# Nanobody mutations against a cold shock domain

The target is a cold shock domain-containing protein from Piscirickettsiaceae.

Target sequence: MKNMKFQGKVLNWNDEKGFGFVEPNGGGKRAFVHIKAFKPRSRRPVNGEIIVYELVQDNNNRYKAENIQFARDARHLKKRSQAKKRQSLG

Starting nanobody, numbered sequentially along the chain: EVQLVESGGGLVQPGGSLRLSCTASGMTFNIIGMGWYRQAPGNQRELAATILLFGDITYADSVKGRFTISRDKNTVYLQMNSLKPEDTAVYYCHLDRDTGSTPDPDYWGQGTQVTVSS

The two are predicted to dock like this:
């Protein structure tokens, strides 16, 4: 299954209710973000923080972010993957 | 504009039950969540329960296991069981709406009184 990855900025974070939104980099439809969708969950989100996520659309054309990572963690994983690929090909 | 109309409050004995309802009207598309806050005299308004766009629910610790929130379209319900005197408060319906703003707008009902007294 091909899962598109998006990157965007957290906004309107409501810590009491555990939700906010992500505004995609470069524009586009903002998506609902819930704290339970973070994987792994390393810290609470704050406004302005950059996240990487998959976009899910429901029957009412509403968008939700899923499998969310903080961009710092996702960048680390990408660097590790690129290093592994270069080492393997050798 | 969104209007919220609460109903279902009243006087009940300790251990009793009440069911609150709140219906949203007006510009009610793109609702992020609906829920209930409560305020006892002399206290700050506090979250009791909220249900969000994709079904995630939050309860205050003080009401967990006794209150159940649910939503059907533009109406949110709060089933309150095993009521205690400390649940006495004005209960306010609250709605968060996704308008793309920072912050997004929210709306309050006028409140419905719940009194738990022998």
């Amino acid at each position: 299954m091909k899962n598109m990855k998006f990157q965007g900025k957290v906004l309107n974070w409501n810590d009491e209710k555990g939700f906010g939104f992500v505004e995609p980099n470069g524009g586009g439809k903002r998506a609902f973000v819930h704290i339970k969708a973070f994987k792994p969950r390393s810290r609470r989100p704050v406004n302005g923080e950059i996240i990487v996520y998959e976009l899910v659309q429901d029957n009412n054309n509403r968008y939700k972010a899923e499998n969310i990572q903080f961009a710092r963690d996702a960048r680390h994983l990408k660097k590790r993957s690129q290093a592994k690929k270069r080492q393997s090909l050798g | 504009e969104v209007q919220l109309v609460e109903s279902g409050g009243g006087l009940v004995q300790p251990g009793g039950s009440l069911r609150l309802s709140c219906t949203a009207s007006g510009m009610t598309f793109n609702i992020i969540g609906m829920g209930w806050y409560r305020q006892a005299p002399g206290n700050q308004r506090e979250l009791a329960a909220t249900i969000l766009l994709f079904g995630d629910i939050t309860y205050a610790d003080s009401v967990k296991g006794r209150f159940t929130i649910s939503r059907d379209k533009n109406t949110v319900y709060l089933q309150m069981n095993s009521l205690k005197p400390e649940d006495t408060a004005v209960y306010y319906c609250h709605l968060d709406r996704d308008t793309g703003s920072t912050p997004d707008p929210d709306y309050w009902g006028q409140g419905t009184q719940v009194t738990v007294s022998s």

All structures and binding effects here are computed, not measured.

## F54L, D56Y, P103A

Q: Is the F54L, D56Y, P103A variant worth pursuing for binding?

A: No, predicted binding falls far below that of the incumbent, the best design so far, which is initially the starting nanobody. In the binder's CDR2 loop, F54 packs against target F32, D58 and K64, and D56 against target H34. P103, in CDR3, only grazes target N12. The variant has no reliable docking, so no single cause can be identified.

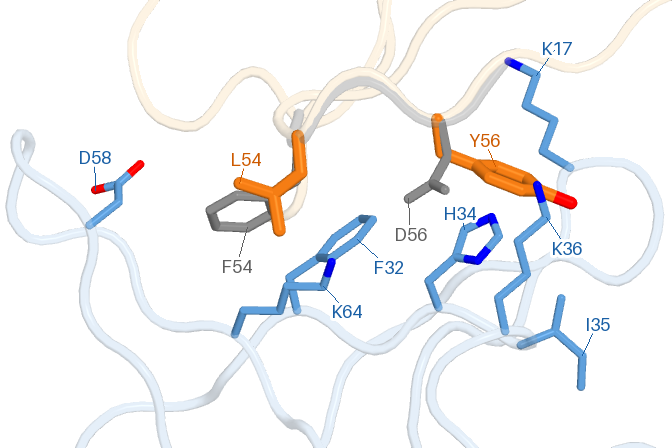
F54L and D56Y overlaid on the incumbent's pose near target F32, H34 and K64, with old side chains gray, new ones orange and target residues blue. Throughout, dashed lines are the polar contacts of just the one model drawn; only those that persist from model to model count as bonds in the text.

## F54M, D98E, S101R

Q: Is F54M, D98E, S101R a gain, a loss or neutral for binding?

A: A large predicted loss, with placement uncertain. Besides removing the F54 ring, it lengthens CDR3's D98, which touches target F21 and forms a salt bridge with R30. It also adds bulk at S101, whose backbone hydrogen-bonds to target N12.

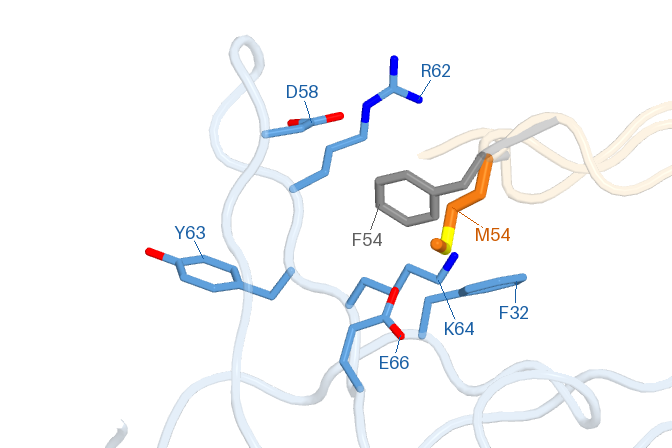
F54M overlaid on the incumbent's pose near target F32, D58 and K64.

## S101G

Q: Does S101G reduce binding to the target?

A: Yes, sharply in the prediction, and no convincing complex forms. Glycine could still make the backbone hydrogen bond to target N12, so contacts don't explain this. Added loop flexibility may matter.

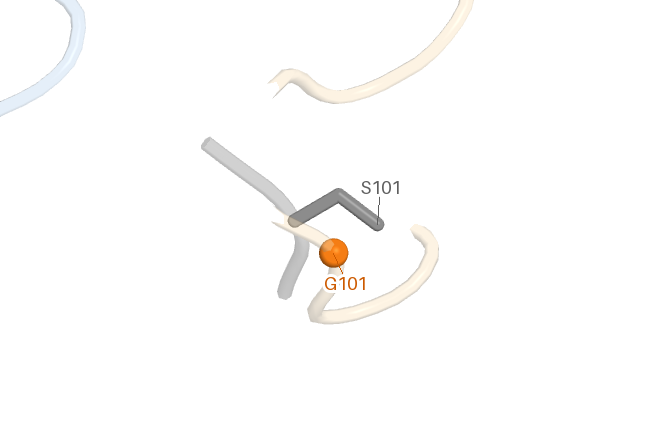
S101G overlaid on the incumbent's pose, with no target residue close enough to draw.

## I32L, L53F, D104V

Q: Is I32L, L53F, D104V likely to make the binder stickier?

A: No, likely far less sticky, with no dependable pose. In the incumbent, I32 in CDR1 rests on target F19, F21 and F32, and L53 on target F32 and R62. Reshaping them may spoil that fit. Valine also cannot replace D104's hydrogen bond to target N12 or its salt bridge with R30.

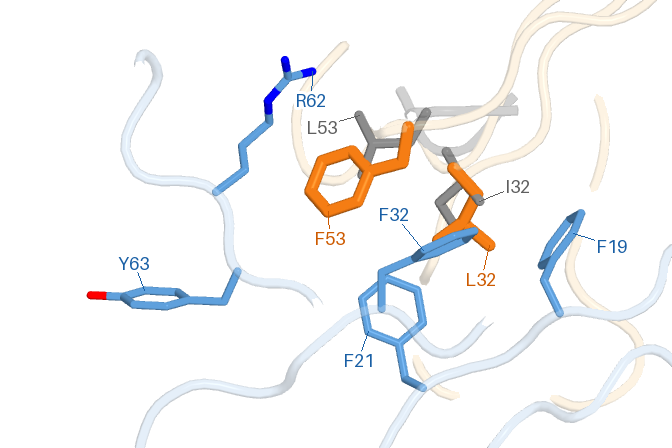
I32L and L53F with target F19, F21, F32 and R62.

## D56Y, T58V, P103R

Q: What's the likely effect of D56Y, T58V, P103R?

A: Likely a gain in binding, and this becomes the incumbent. Where D56 touches only target H34, tyrosine also reaches F32 and K36, plausibly because its broad ring can lie against both aromatic groups and a lysine's carbon chain. V58 packs against target K17, which threonine only brushes, while R103 has no lasting contact. Binder Y37 and F54 add packing with target E16 and Y63, respectively. Credit belongs to the combination, especially as D56Y also appears in the first variant.

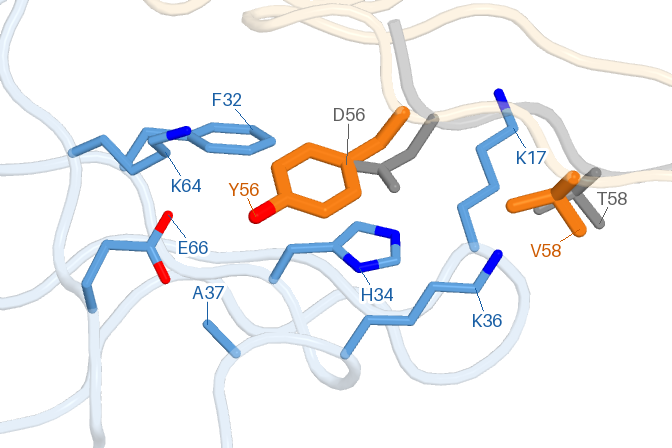
D56Y and T58V with target K17, F32, H34 and K36.

## I32W, L52N, D98W

Q: Is I32W, L52N, D98W something I'd regret ordering?

A: Probably; predicted binding is much worse and the docking is unresolved. Binder L52 covers target F19 and F32, a greasy surface that polar asparagine may suit poorly. The two tryptophans could also crowd the area around target F21.

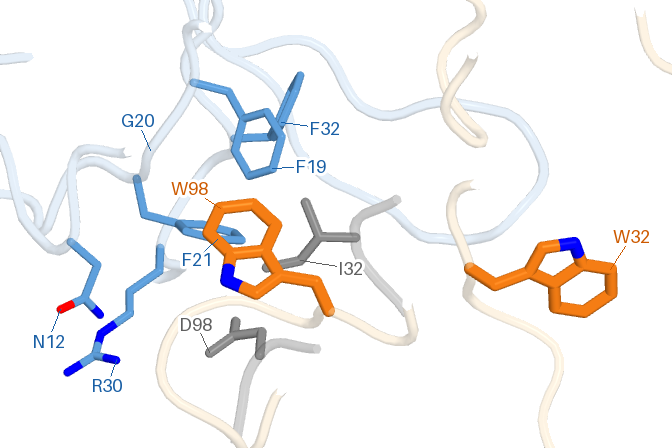
D98W and I32W with target F19, F21, R30 and F32.

## F54Q, Y56W, D96L

Q: Is the F54Q, Y56W, D96L variant worth pursuing?

A: No, it is predicted to bind far worse and finds no clear position. Both aromatic contacts in CDR2 change, and leucine cannot keep the salt bridge between CDR3's D96 and target K17. Any of these could contribute.

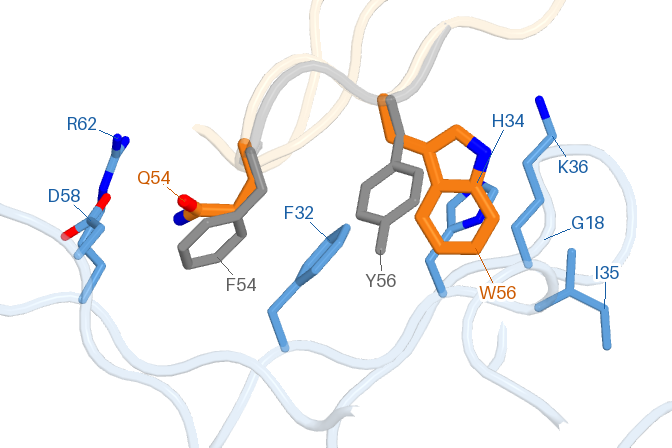
F54Q and Y56W overlaid on the incumbent's pose near target F32, H34 and K36.

## Y56L

Q: Does Y56L count as a gain, a loss or neutral?

A: A large predicted loss. Leucine keeps contact with target F32 and H34 but misses K36. This lone mutation suggests that hydrophobicity is not enough, and that tyrosine's reach or flat shape matters.

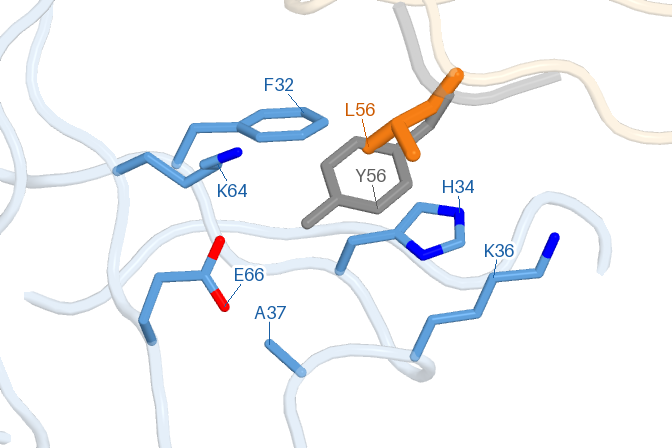
Y56L with target F32, H34 and K36.

## L52N, L53R, D98Y

Q: Does L52N, L53R, D98Y reduce binding?

A: Yes, modelled binding drops steeply, leaving no trustworthy pose. Two leucines that cover target F32 turn polar, and R53 could be repelled by target R62. Tyrosine also lacks the charge that pairs D98 with target R30.

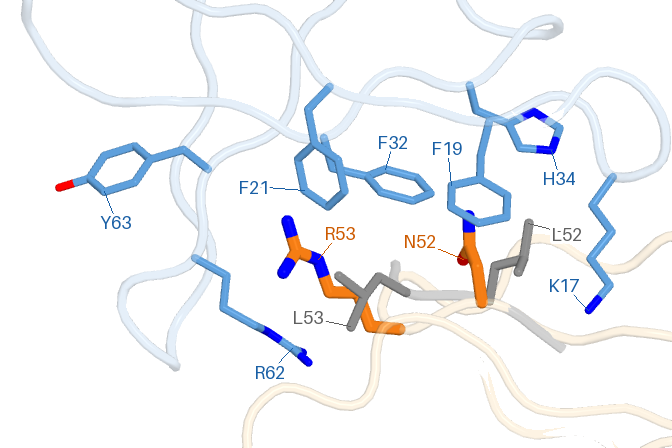
L52N and L53R overlaid on the incumbent's pose near target F19, F32 and R62.

## L52I, H94R, D98N

Q: Is L52I, H94R, D98N likely to make the binder stickier?

A: No, likely less sticky. I52 preserves the packing on target F19 and F32. In CDR3, however, H94's hydrogen bond to target K17 gives way to a positive arginine beside that positive lysine, a plausible penalty. N98 loses the salt bridge to target R30 and scarcely reaches F21, which binder T99 now contacts. Binder Y56 also loses target K36.

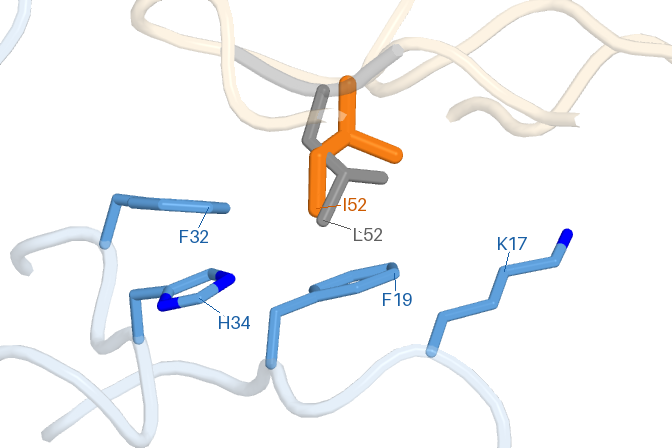
L52I with target K17, F19 and F32.

## Y56N

Q: What's the likely effect of Y56N?

A: Likely a large loss in binding, with no settled docking. Asparagine is probably too small to span target F32, H34 and K36 as tyrosine does.

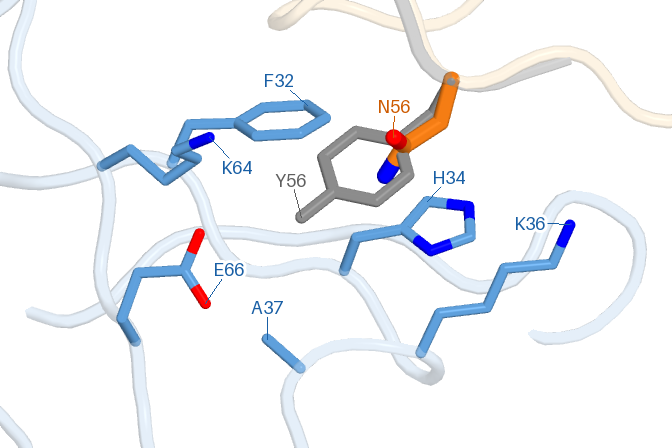
Y56N overlaid on the incumbent's pose near target F32, H34 and K36.

## L52V, F54Y, Y56V

Q: Would I regret ordering L52V, F54Y, Y56V?

A: Probably; computed binding is much poorer and the pose is doubtful. The valines shrink two side chains that lie on target F32, while Y54 adds a hydroxyl to a closely surrounded ring. Losing Y56 might alone suffice, so F54Y cannot be judged separately.

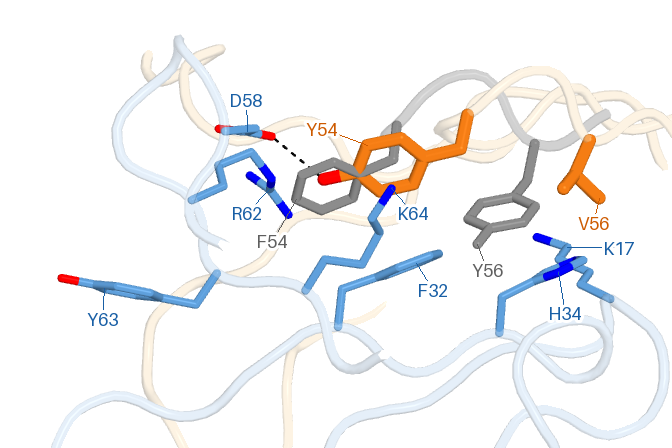
F54Y and Y56V with target F32, H34, Y63 and K64.

## F54P, I57R, D98K

Q: Is the F54P, I57R, D98K variant worth pursuing?

A: No, predicted binding is far weaker, with no credible placement. Proline removes the F54 ring and may distort CDR2. The other mutations put positive charges where I57 skims target K36 and D98 pairs with target R30, inviting repulsion.

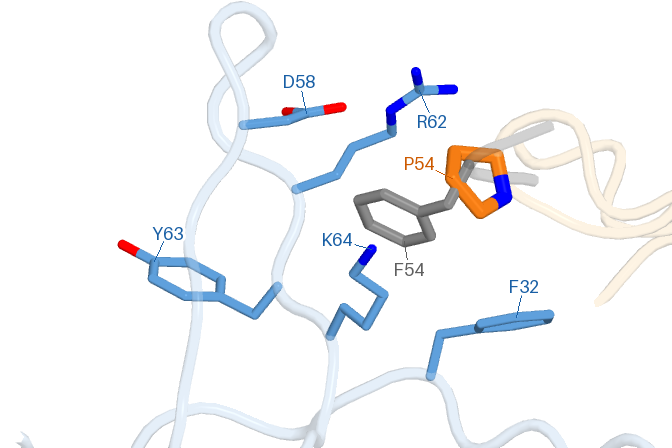
F54P overlaid on the incumbent's pose near target F32, R62, Y63 and K64.

## L52Q, V58Q, D98W

Q: Is L52Q, V58Q, D98W a gain, a loss or neutral?

A: A large predicted loss. Q52 hydrogen-bonds to target H34 and the K17 backbone, keeping F19 but leaving F32. W98 packs on target F21 and R30 without a salt bridge. Q58 hardly meets target K17, and in the framework, Y37 loses target E16 while L47 loses K17. The new hydrogen bonds apparently cannot make up for these losses.

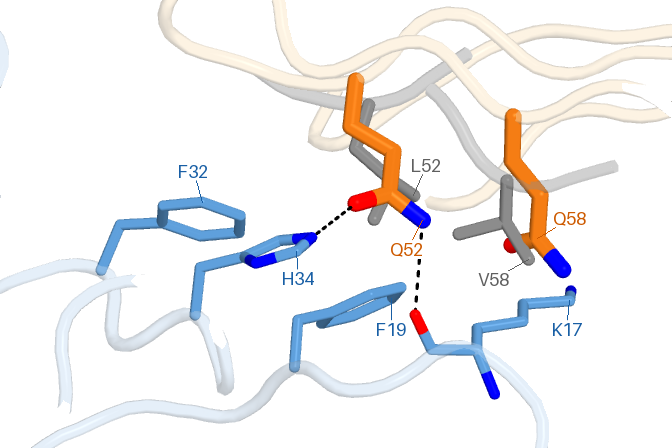
L52Q and V58Q with target K17, F19, F32 and H34.

## S101G

Q: Does S101G reduce binding in the current incumbent?

A: No, it increases predicted binding and becomes the new incumbent. Here S101 has no stable target contact, whereas the G101 backbone hydrogen-bonds to target N12 and R30. Glycine may let the loop bend toward them. The same mutation hurts the starting design, so its effect seems to depend on the surrounding sequence, perhaps including the nearby P103R.

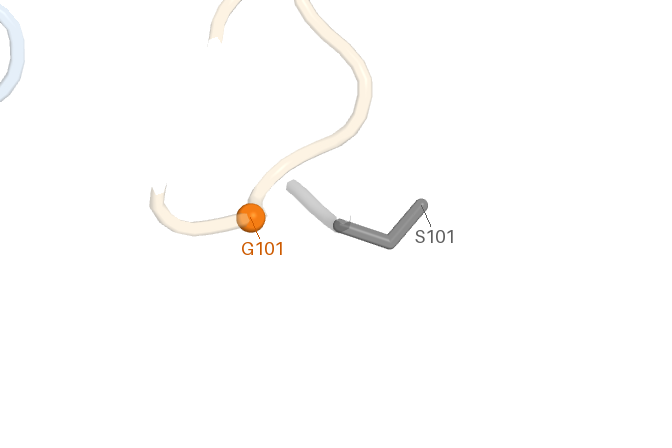
S101G, with no target residue close enough to draw.

## Y56E, G100S, D104I

Q: Is Y56E, G100S, D104I likely to make the binder stickier?

A: No, likely much less sticky. E56 keeps target F32 and H34 and gains a salt bridge with K64, but loses K36. S100 lacks G100's backbone hydrogen bond to target R30. I104 trades a hydrogen bond to target N12 for packing on N12, F19 and F21. As with Y56L, losing the ring may be costly.

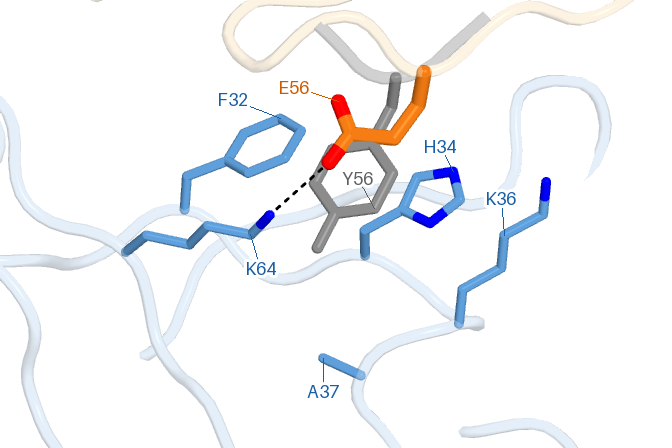
Y56E with target F32, H34, K36 and K64.

## L52D, Y56P, T102V

Q: What's the likely effect of L52D, Y56P, T102V?

A: Likely a severe loss in binding, and the docking is uncertain. Aspartate would put a charge against target F19 and F32, and proline removes the Y56 ring. These seem likelier causes than the change at T102, which only grazes target N12.

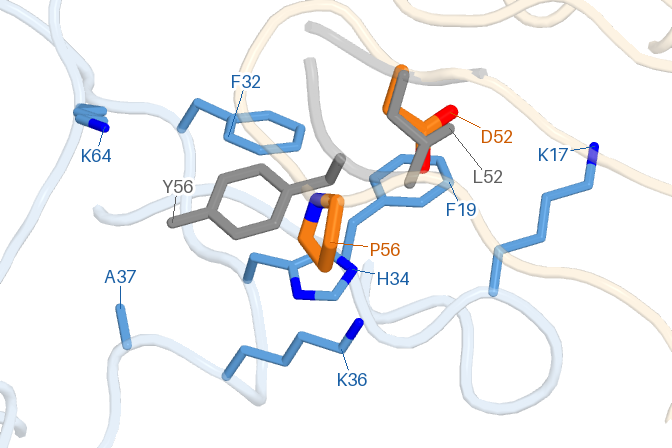
Y56P and L52D overlaid on the incumbent's pose near target F19, F32, H34 and K36.

## D98S, T102G, D104T

Q: Is D98S, T102G, D104T something I'd regret ordering?

A: No, predicted binding improves, making this the incumbent. S98 gives up target F21 and the R30 salt bridge, G102 only brushes target N12 and R30, and T104 packs on N12 instead of hydrogen-bonding to it. The backbone hydrogen bonds from binder G100 and G101 also disappear. Contacts don't explain the gain, but it suggests these polar links are dispensable here.

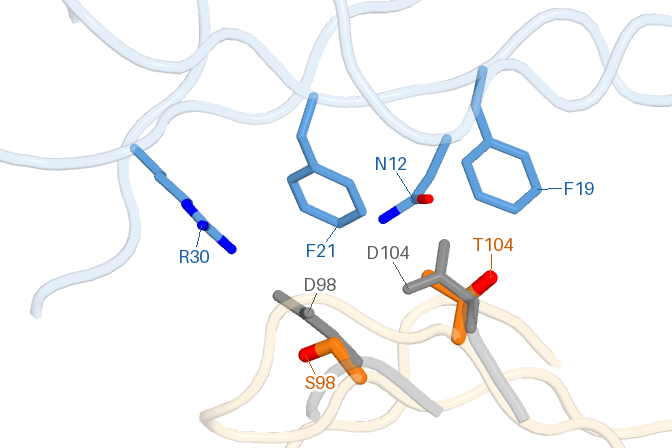
D104T and D98S with target N12, F19, F21 and R30.

## D96F

Q: Is the D96F variant worth pursuing?

A: No, it is predicted to bind far worse. Phenylalanine packs on target K17 and F19, but the salt bridge to K17 is gone, as is binder H94's hydrogen bond to it. Binder Y37 gains a hydrogen bond to that lysine and V58 packs against it, though Y37 loses packing on target E16. The lysine apparently needs a negative partner more than extra packing.

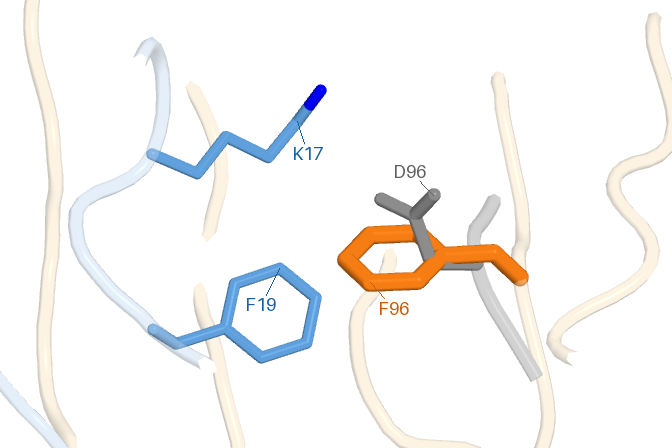
D96F with target K17 and F19.

## What the target wants

The best design carries D56Y, T58V, D98S, S101G, T102G, P103R and D104T. Its predicted binding is far better than the start's, and its modelled interface is moderately confident.

Final sequence: EVQLVESGGGLVQPGGSLRLSCTASGMTFNIIGMGWYRQAPGNQRELAATILLFGYIVYADSVKGRFTISRDKNTVYLQMNSLKPEDTAVYYCHLDRSTGGGRTPDYWGQGTQVTVSS

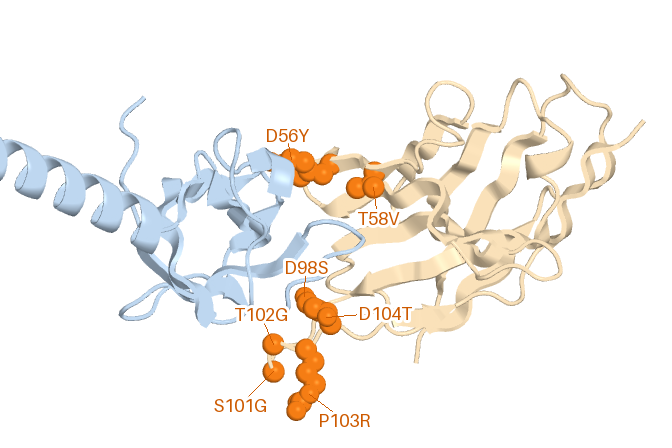
The final complex, with the target pale blue, the binder pale orange and side chains that differ from the start as orange spheres.

The predictions favor hydrophobic cover for the target's aromatic strands: binder I32 on F19 and F21, L52 on F19 and F32, and L53 on F32 and R62. Binder F54 adds a ring against target F32, D58 and R62 through K64. These four positions change only in combinations, so their individual preferences remain tentative. The case is firmer for tyrosine at binder position 56, spanning target F32, H34 and K36, beside a backbone hydrogen bond from binder I57 to K36.

Around target K17, the predictions favor a negative charge at binder position 96 and a hydrogen-bonding partner at 94. Binder Y37, L47 and T50 pack against that lysine, and Y37 also hydrogen-bonds to target E16. Small residues at binder positions 98, 101, 102 and 104 suit the final CDR3, although glycine's benefit at 101 depends on context.

The predictions argue against replacing binder Y56 or D96 and, less firmly, against polar residues at 52 or positive charges facing target K17, R30 and R62.